# Designing a nanobody against HapK

The target is the REDY-like protein HapK from Actinomycetes.

Target sequence: MAHRVFFLNKLREGVDPAAYEQWVRQTDYPMARGFPSIERYEVTKLDATLEGGPPAYHYLEVLEITSIDEYRETLATPEFRQLLDEWSQFVASTESIHGGIIE

Starting nanobody, numbered sequentially along its chain: QVQLVESGGGLVQPGRSLRLSCAASGYTYPLPLPAWYRQAPGKQRELVASINSAGLTDYADSVKGRFTISRDNGKNTVYLQMNSLKPEDTAVYYCNVQYLGYWGQGTQVTVSS

Modelled complex:
């Protein structure tokens, strides 16, 4: 059964969204998608609430993972921790939750 | 196994200062985005400040100009200098490493006359 992790991210004040998005395409996607525990990885720019107001978060990360235990092992690798160091140059804070898909 | 231990909390009068420390062990890299959170009784935990490995900081609006986050990578320690304390700053303060989900046990700060 597919398992997903969601991160709701706020960018750091003064960060150019285009620079973050370029980093996502050039670095984040190739590295994150290369880990065996990460089967899919997508970043969505959040445009607005359905009422047309500003969103509370700037970006949503959605991961499809093999299991939460295998994913936690990936988080502990030096390669992933270096990726997080780069990510922290753009992202000020994140909230996360995970769960299984209802098929 | 990563452990985060907070210290420096206490009871202080309004207008005074406290300095919180968070010592990390079991982690061999610079912490990528350590942060301070706080939780008042009956409220959700809220972000207070964060600092990345390059020293870039972010603050909640309610603490800007009064609180300063800093880090000493040689000691793998993160600090929160809290000046001009107000009763609404009363909370348990937690150290956290964002994304990785490591949390300390918390330290109580009480601002009361």
């Amino acid at each position: 059964m597919a398992h997903r992790v969601f991160f709701l991210n706020k960018l750091r004040e003064g960060v150019d969204p285009a620079a973050y998005e370029q980093w996502v395409r050039q670095t984040d996607y190739p590295m994150a998608r290369g880990f065996p525990s990460i089967e899919r990885y997508e970043v969505t720019k959040l445009d607005a609430t359905l009422e047309g107001g500003p969103p509370a978060y700037h970006y949503l990360e959605v991961l499809e993972i093999t299991s939460i235990d295998e994913y936690r092992e990936t988080l502990a690798t030096p390669e992933f921790r270096q990726l997080l160091d780069e990510w922290s140059q753009f992202v000020a804070s994140t909230e996360s939750i995970h769960g299984g898909i209802i098929e | 196994q990563v452990q985060l231990v907070e210290s420096g909390g206490g009871l202080v009068q309004p207008g005074r200062s406290l300095r919180l420390s968070c010592a990390a062990s079991g982690y061999t890299y610079p912490l990528p985005l350590p942060a301070w959170y706080r939780q008042a009784p009956g409220k959700q935990r809220e972000l207070v400040a964060s600092i990345n490995s390059a020293g870039l900081t972010d603050y909640a609006d309610s603490v800007k100009g009064r609180f300063t986050i800093s880090r000493d990578n040689g000691k793998n320690t993160v600090y929160l200098q809290m000046n001009s304390l107000k009763p609404e700053d009363t909370a348990v303060y937690y150290c956290n490493v964002q994304y990785l989900g490591y949390w300390g046990q918390g330290t109580q700060v009480t601002v009361s006359s």

All structures and binding effects described here come from computational prediction, and none has been measured.

## CDR3 and the target's hydrophobic patch

What happens when the mutation L100G removes a side chain from the nanobody's CDR3?

Result: Predicted binding is reduced relative to the starting sequence, which remains the incumbent, the best design so far. Binder L100 rests against two helical leucines of the target, L75 and L84, whereas glycine only grazes R72 and L75. Losing this hydrophobic cover is the likely cost, and glycine may also loosen the loop.

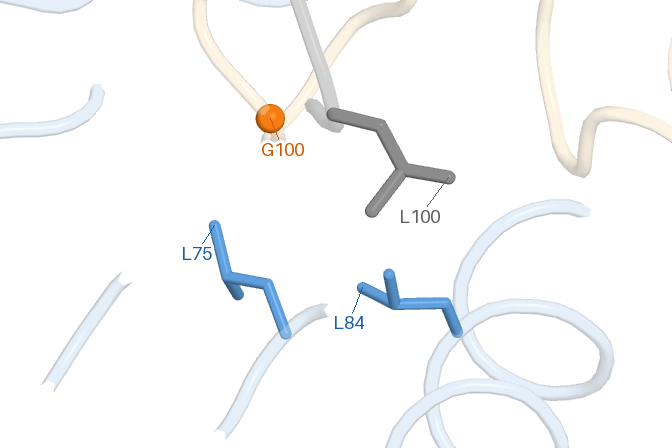
L100G beside target L75 and L84, with the old side chain in gray, the new one in orange and target residues in blue. Each close-up shows one of several predicted models, with close polar atoms joined by dashes; the discussion ignores those that don't recur across predictions.

Next door in CDR3, how does Y99L fare?

Result: The design ranks worse and is set aside. Binder Y99 lies among target F7, L75, F80, L84 and W87 and hydrogen-bonds to target E61. Leucine keeps F7, L84 and W87 but loses the rest, while binder L100 slips off target L84. Hydrophobicity alone seems insufficient here, since leucine is shorter and has no polar tip.

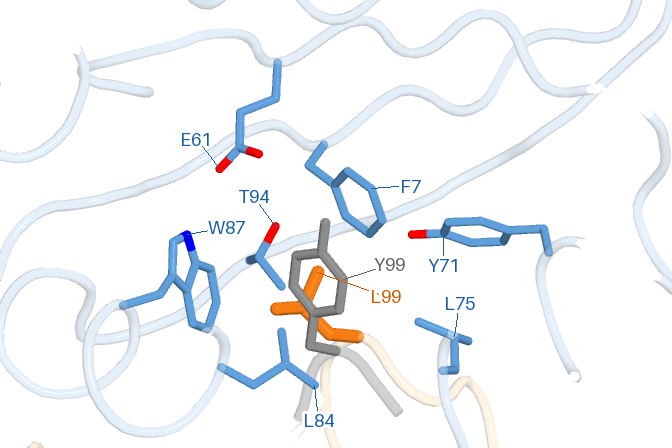
Y99L with target F7, E61, L75, L84 and W87.

## CDR2 against strand and helix

What does S50I do where CDR2 meets a target strand?

Result: Predicted affinity falls sharply, so serine stays. Binder S50 hydrogen-bonds to the backbone of target A92, which isoleucine cannot do with its side chain and only brushes. Binder Q98 gains packing on target T94, but three other contacts go: binder N52 packing on target S88, D58 packing on A92, and the K64 salt bridge to E13. A bulky, branched residue probably both removes a polar anchor and displaces its neighbors.

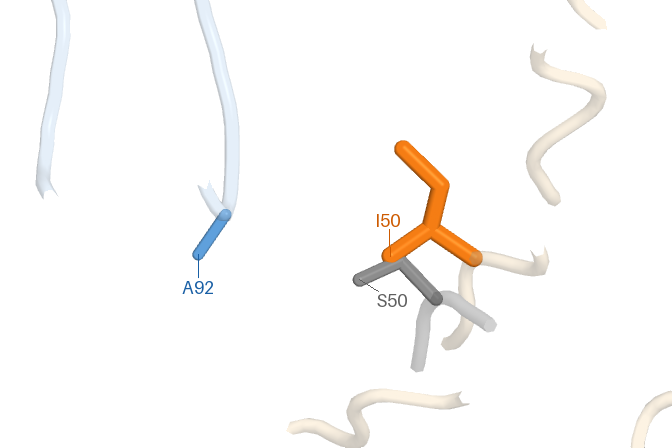
S50I next to target A92.

And S53K, further along CDR2?

Result: This mutation is expected to enhance affinity, and the design becomes the incumbent. Binder S53 hydrogen-bonds to D85 on a target helix, while lysine packs against that aspartate and forms a salt bridge with it. A long, positive side chain plausibly suits this acidic spot, although other contacts also shift. Binder D58 gains a hydrogen bond to the backbone of target E13 while nearing its negative charge, and binder Y99 switches its hydrogen bond from target E61 to Y71.

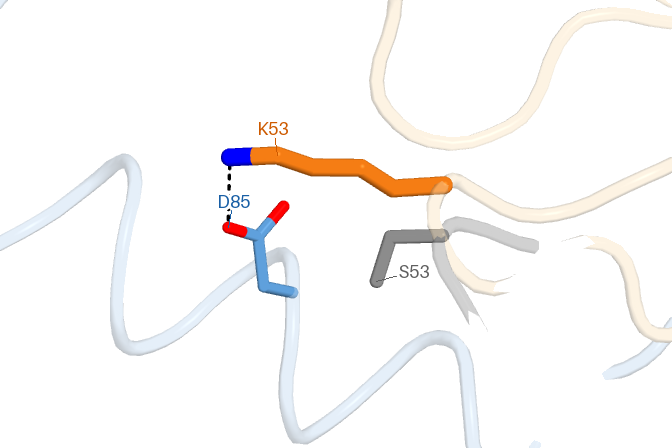
S53K next to target D85.

## The pocket around position 99

With K53 in place, what is the effect of Y99R in CDR3?

Result: The design is less likely to bind, by the model, and the incumbent stands. Arginine forms a salt bridge with target E61 and still packs against F7, L84 and W87, but gives up tyrosine's contacts with L75, F80 and Y71. Binder L100 again loses target L84, and binder D58 loses its hydrogen bond to the E13 backbone. The new charge pair apparently does not repay the lost packing.

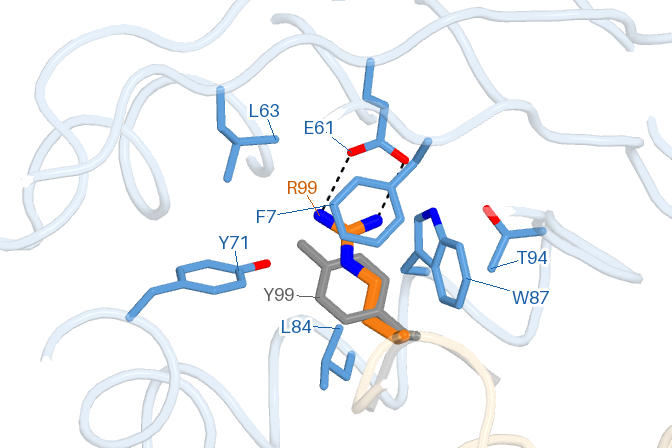
Y99R with target F7, E61, Y71, L84 and W87.

What about a different ring at the same position, Y99H?

Result: It ranks worse than the incumbent, and tyrosine is retained. Histidine touches target F7, F80, L84 and W87, but misses L75 and hydrogen-bonds to neither Y71 nor E61. Binder Y37 gains a bond to the backbone of target T94, while binder L100 once more leaves L84. The smaller ring may be too short to fill the pocket and reach a polar partner as well.

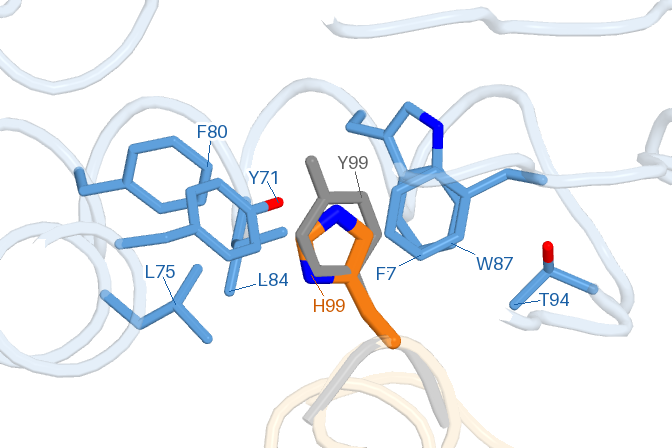
Y99H with target F7, Y71, L75, F80, L84 and W87.

## CDR1 and CDR2 beside the target's arginines

How does the interface respond to Y29T in CDR1?

Result: Predicted binding is reduced, so the mutation is dropped. Binder Y29 lies against R81 on a target helix, which threonine scarcely reaches. An aromatic ring offers a broad face to an arginine side chain, and its loss seems to outweigh a new contact between binder N52 and target R12.

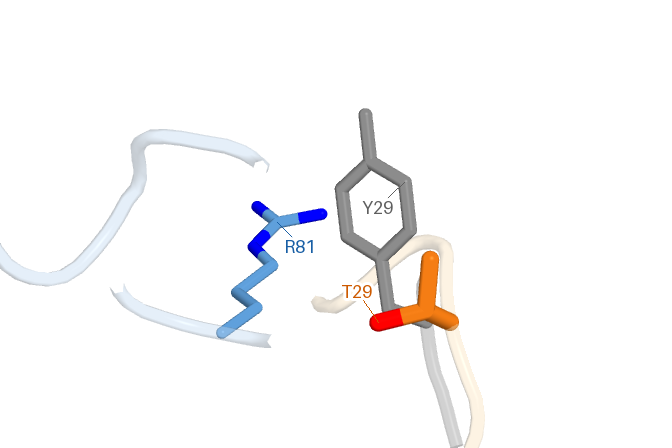
Y29T next to target R81.

What follows from T57Q in CDR2?

Result: Predicted binding is essentially unchanged, and the incumbent keeps T57. This binder residue hydrogen-bonds to target R12 through its backbone, whereas glutamine leaves only a glancing contact. That bond appears to contribute little, and neither side chain finds a firm partner.

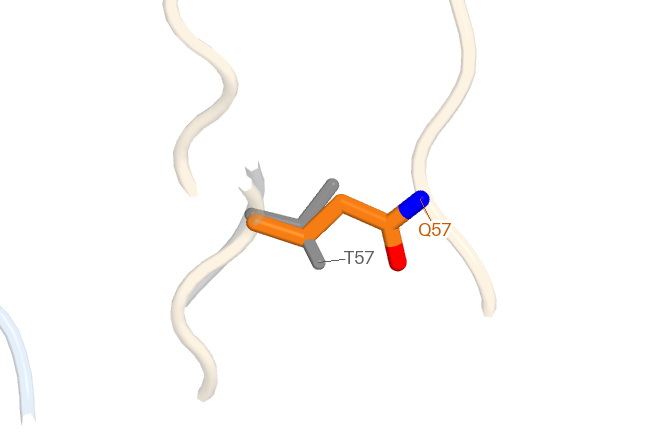
T57Q, with no target residue close enough to be drawn.

One residue earlier, what does L56V do?

Result: The design ranks far worse and is discarded. Both leucine and valine pack against R12 in a target loop, and the only other change is that binder D58 no longer sits near the like charge of target E13. The contacts do not explain so large a drop. Valine's shorter reach and branching near the backbone may matter, but that is conjecture.

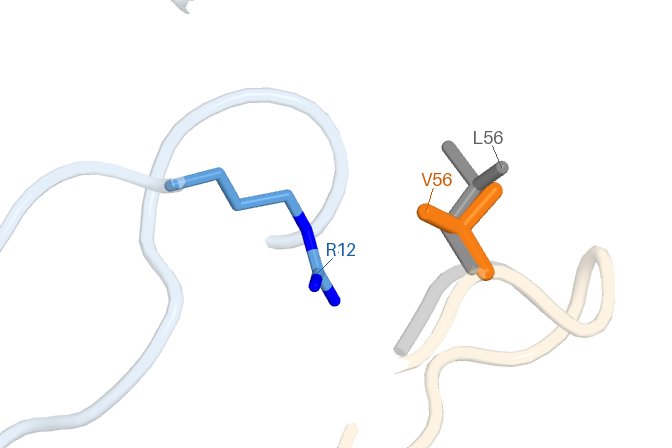
L56V next to target R12.

## The target's strand and nearby residues

Where CDR3 runs along the target strand, how does Q98P fare?

Result: Predicted affinity falls, and glutamine stays. Binder Q98 hydrogen-bonds to the backbone of target A92 and T94 and packs against S93, while proline merely packs against T94. Binder Y37 picks up a bond to the T94 backbone, and binder Y99 swaps target Y71 for E61. Proline cannot donate a hydrogen bond and constrains the loop, so it is probably a poor partner for exposed strand backbone.

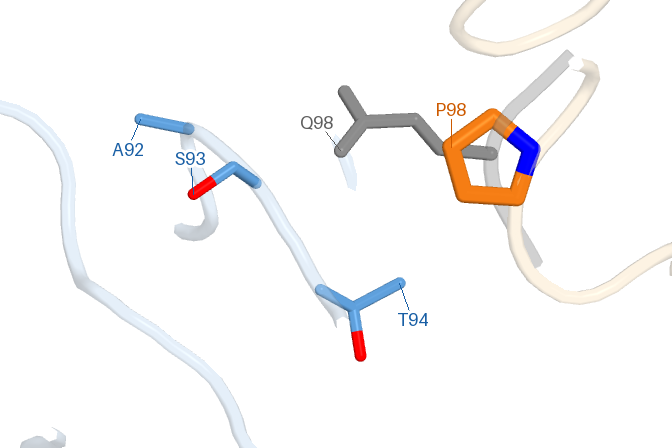
Q98P along target A92, S93 and T94.

Back in CDR2, what is the consequence of N52F?

Result: By the model, this design is far less likely to bind, and the incumbent is kept. Binder N52 nestles against target S88 and hydrogen-bonds to its backbone. With phenylalanine, the complex cannot be modelled with confidence, so its new contacts are unknown. A large nonpolar ring may simply not fit this close, polar site.

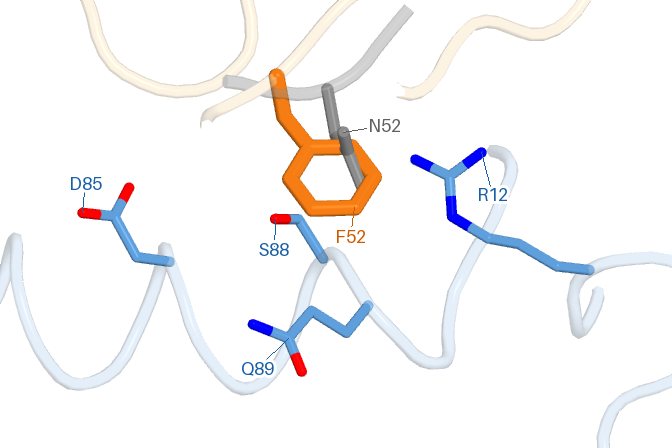
N52F in an uncertain pose near target R12, D85, S88 and Q89.

What happens when D58R reverses a charge in CDR2?

Result: The design ranks about the same, so the mutation is not adopted. Binder D58 packs against target R12 and A92, forms a salt bridge with R12 and bonds to the E13 backbone, but also sits near E13's negative charge. Arginine keeps only the A92 packing and approaches the positive target K10. Elsewhere, binder Y37 and Q98 gain contacts with target T94, while Q98 loses its bond to A92. Amid such mixed charges, one repulsion may just replace another.

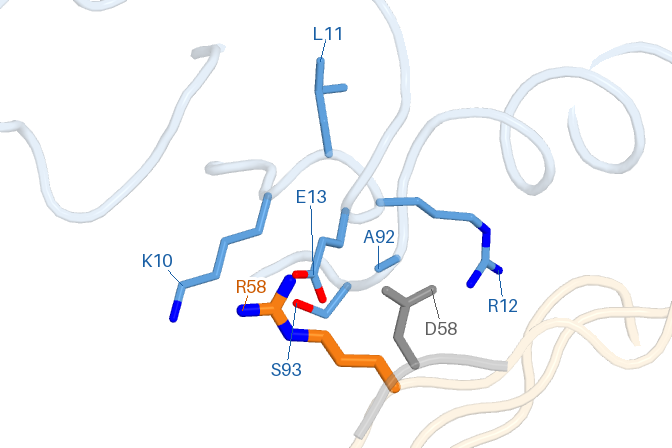
D58R with target K10, R12, E13 and A92.

## CDR1, CDR2 and the adjoining framework

How does Y29N, an amide in CDR1, compare with the incumbent?

Result: It is expected to reduce affinity and is not carried forward. Asparagine makes no lasting contact with the target, and binder Y27 moves onto target R81, where Y29 had packed. That replacement seems insufficient. Together with the threonine design, this suggests that position 29 benefits from a large side chain able to cover R81.

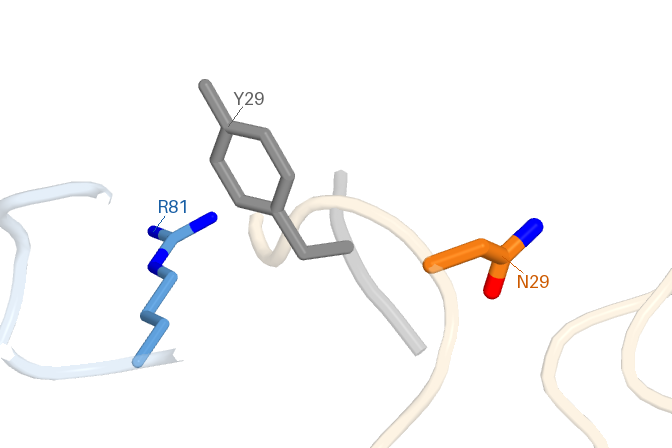
Y29N near target R81.

And what of D58S in CDR2?

Result: Predicted binding is improved, making this the new incumbent, with both K53 and S58. Serine only skims target R12 and A92, giving up aspartate's salt bridge and backbone hydrogen bond along with its repulsion from E13. Binder framework residue Y37 gains a hydrogen bond to target E95, while binder N52 loses packing on S88 and Q98 loses its bond to A92. A small neutral residue may help by avoiding the like-charge encounters of both aspartate and arginine, though the Y37 bond could also contribute.

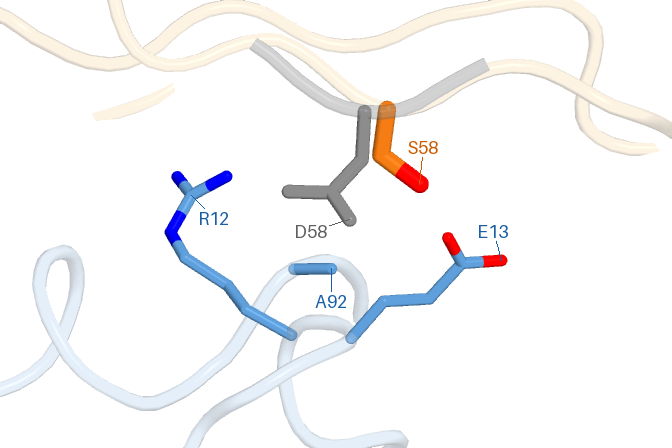
D58S with target R12, E13 and A92.

What does P34V do in CDR1?

Result: Predicted affinity rises, and V34 joins K53 and S58 in the incumbent. Neither proline nor valine contacts the target consistently, so the effect is presumably indirect. Binder N52 gains a hydrogen bond to target S88, and binder Y99 bonds to E61 instead of Y71. Replacing proline may let the loops settle differently, but the contacts do not establish the cause.

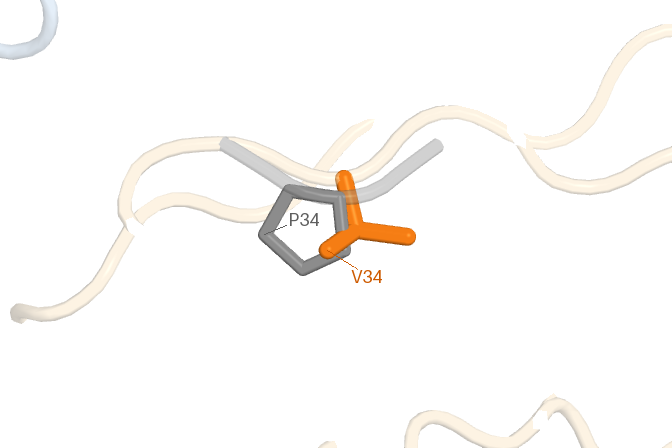
P34V, with no target residue close enough to be drawn.

## CDR3 and target E61

On this background, how does Y99K fare?

Result: Predicted binding is about unchanged, and the incumbent keeps tyrosine. Lysine loses target L75 but packs against F7, F80, L84 and W87, and it replaces the hydrogen bond to E61 with a salt bridge. Unlike leucine, arginine and histidine, it combines F80 packing with a polar partner and leaves binder L100 on target L84. This may explain why it is tolerated, although those other mutations were tested on earlier incumbents.

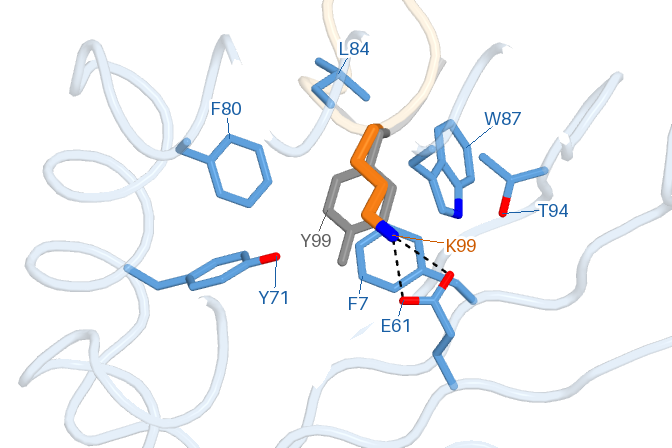
Y99K with target F7, E61, F80, L84 and W87.

## What HapK wants from a binder

The best design overall carries P34V, S53K and D58S. It ranks far better than the starting nanobody, and its interface is predicted with confidence.

Final sequence: QVQLVESGGGLVQPGRSLRLSCAASGYTYPLPLVAWYRQAPGKQRELVASINKAGLTSYADSVKGRFTISRDNGKNTVYLQMNSLKPEDTAVYYCNVQYLGYWGQGTQVTVSS

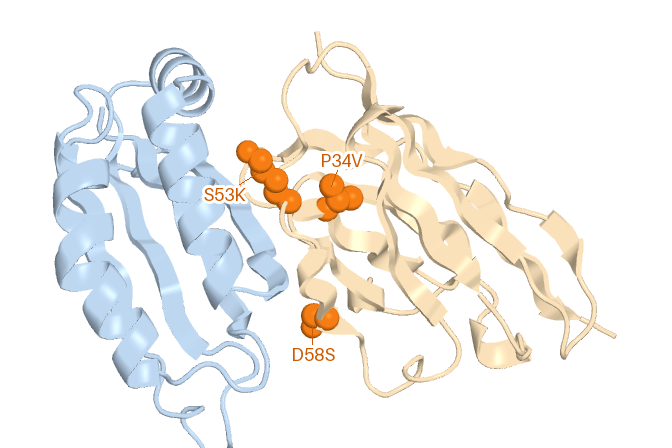
The final complex, with the target in pale blue, the binder in pale orange and the side chains that differ from the start as orange spheres.

The predictions favor a well-filled hydrophobic patch. Binder position 99 needs a side chain that packs among target F7, F80, L84 and W87 and also reaches a polar partner, as tyrosine and lysine do. Binder L100 covers target L75 and L84 alongside it, and P32 and L33 add packing on L84 and W87. Toward the edges, the model prefers tyrosine at binder position 29 against target R81, and leucine at 56 against R12.

The predictions also favor polar side chains facing the target's backbone: binder S50 at A92, N52 at S88 and Q98 at T94, with framework Y37 bonding to T94 and E95. Charge appears useful where it has a clear partner, as binder K53 has in target D85. Small, neutral serine is preferred at 58, among mixed charges, and valine is preferred to proline at 34.

The mutations to avoid, by the model, are above all bulky hydrophobic residues at binder positions 50 and 52 and valine at 56. Proline at 98, smaller residues at 29 and 100, and leucine, histidine or arginine at 99 are also predicted to weaken binding.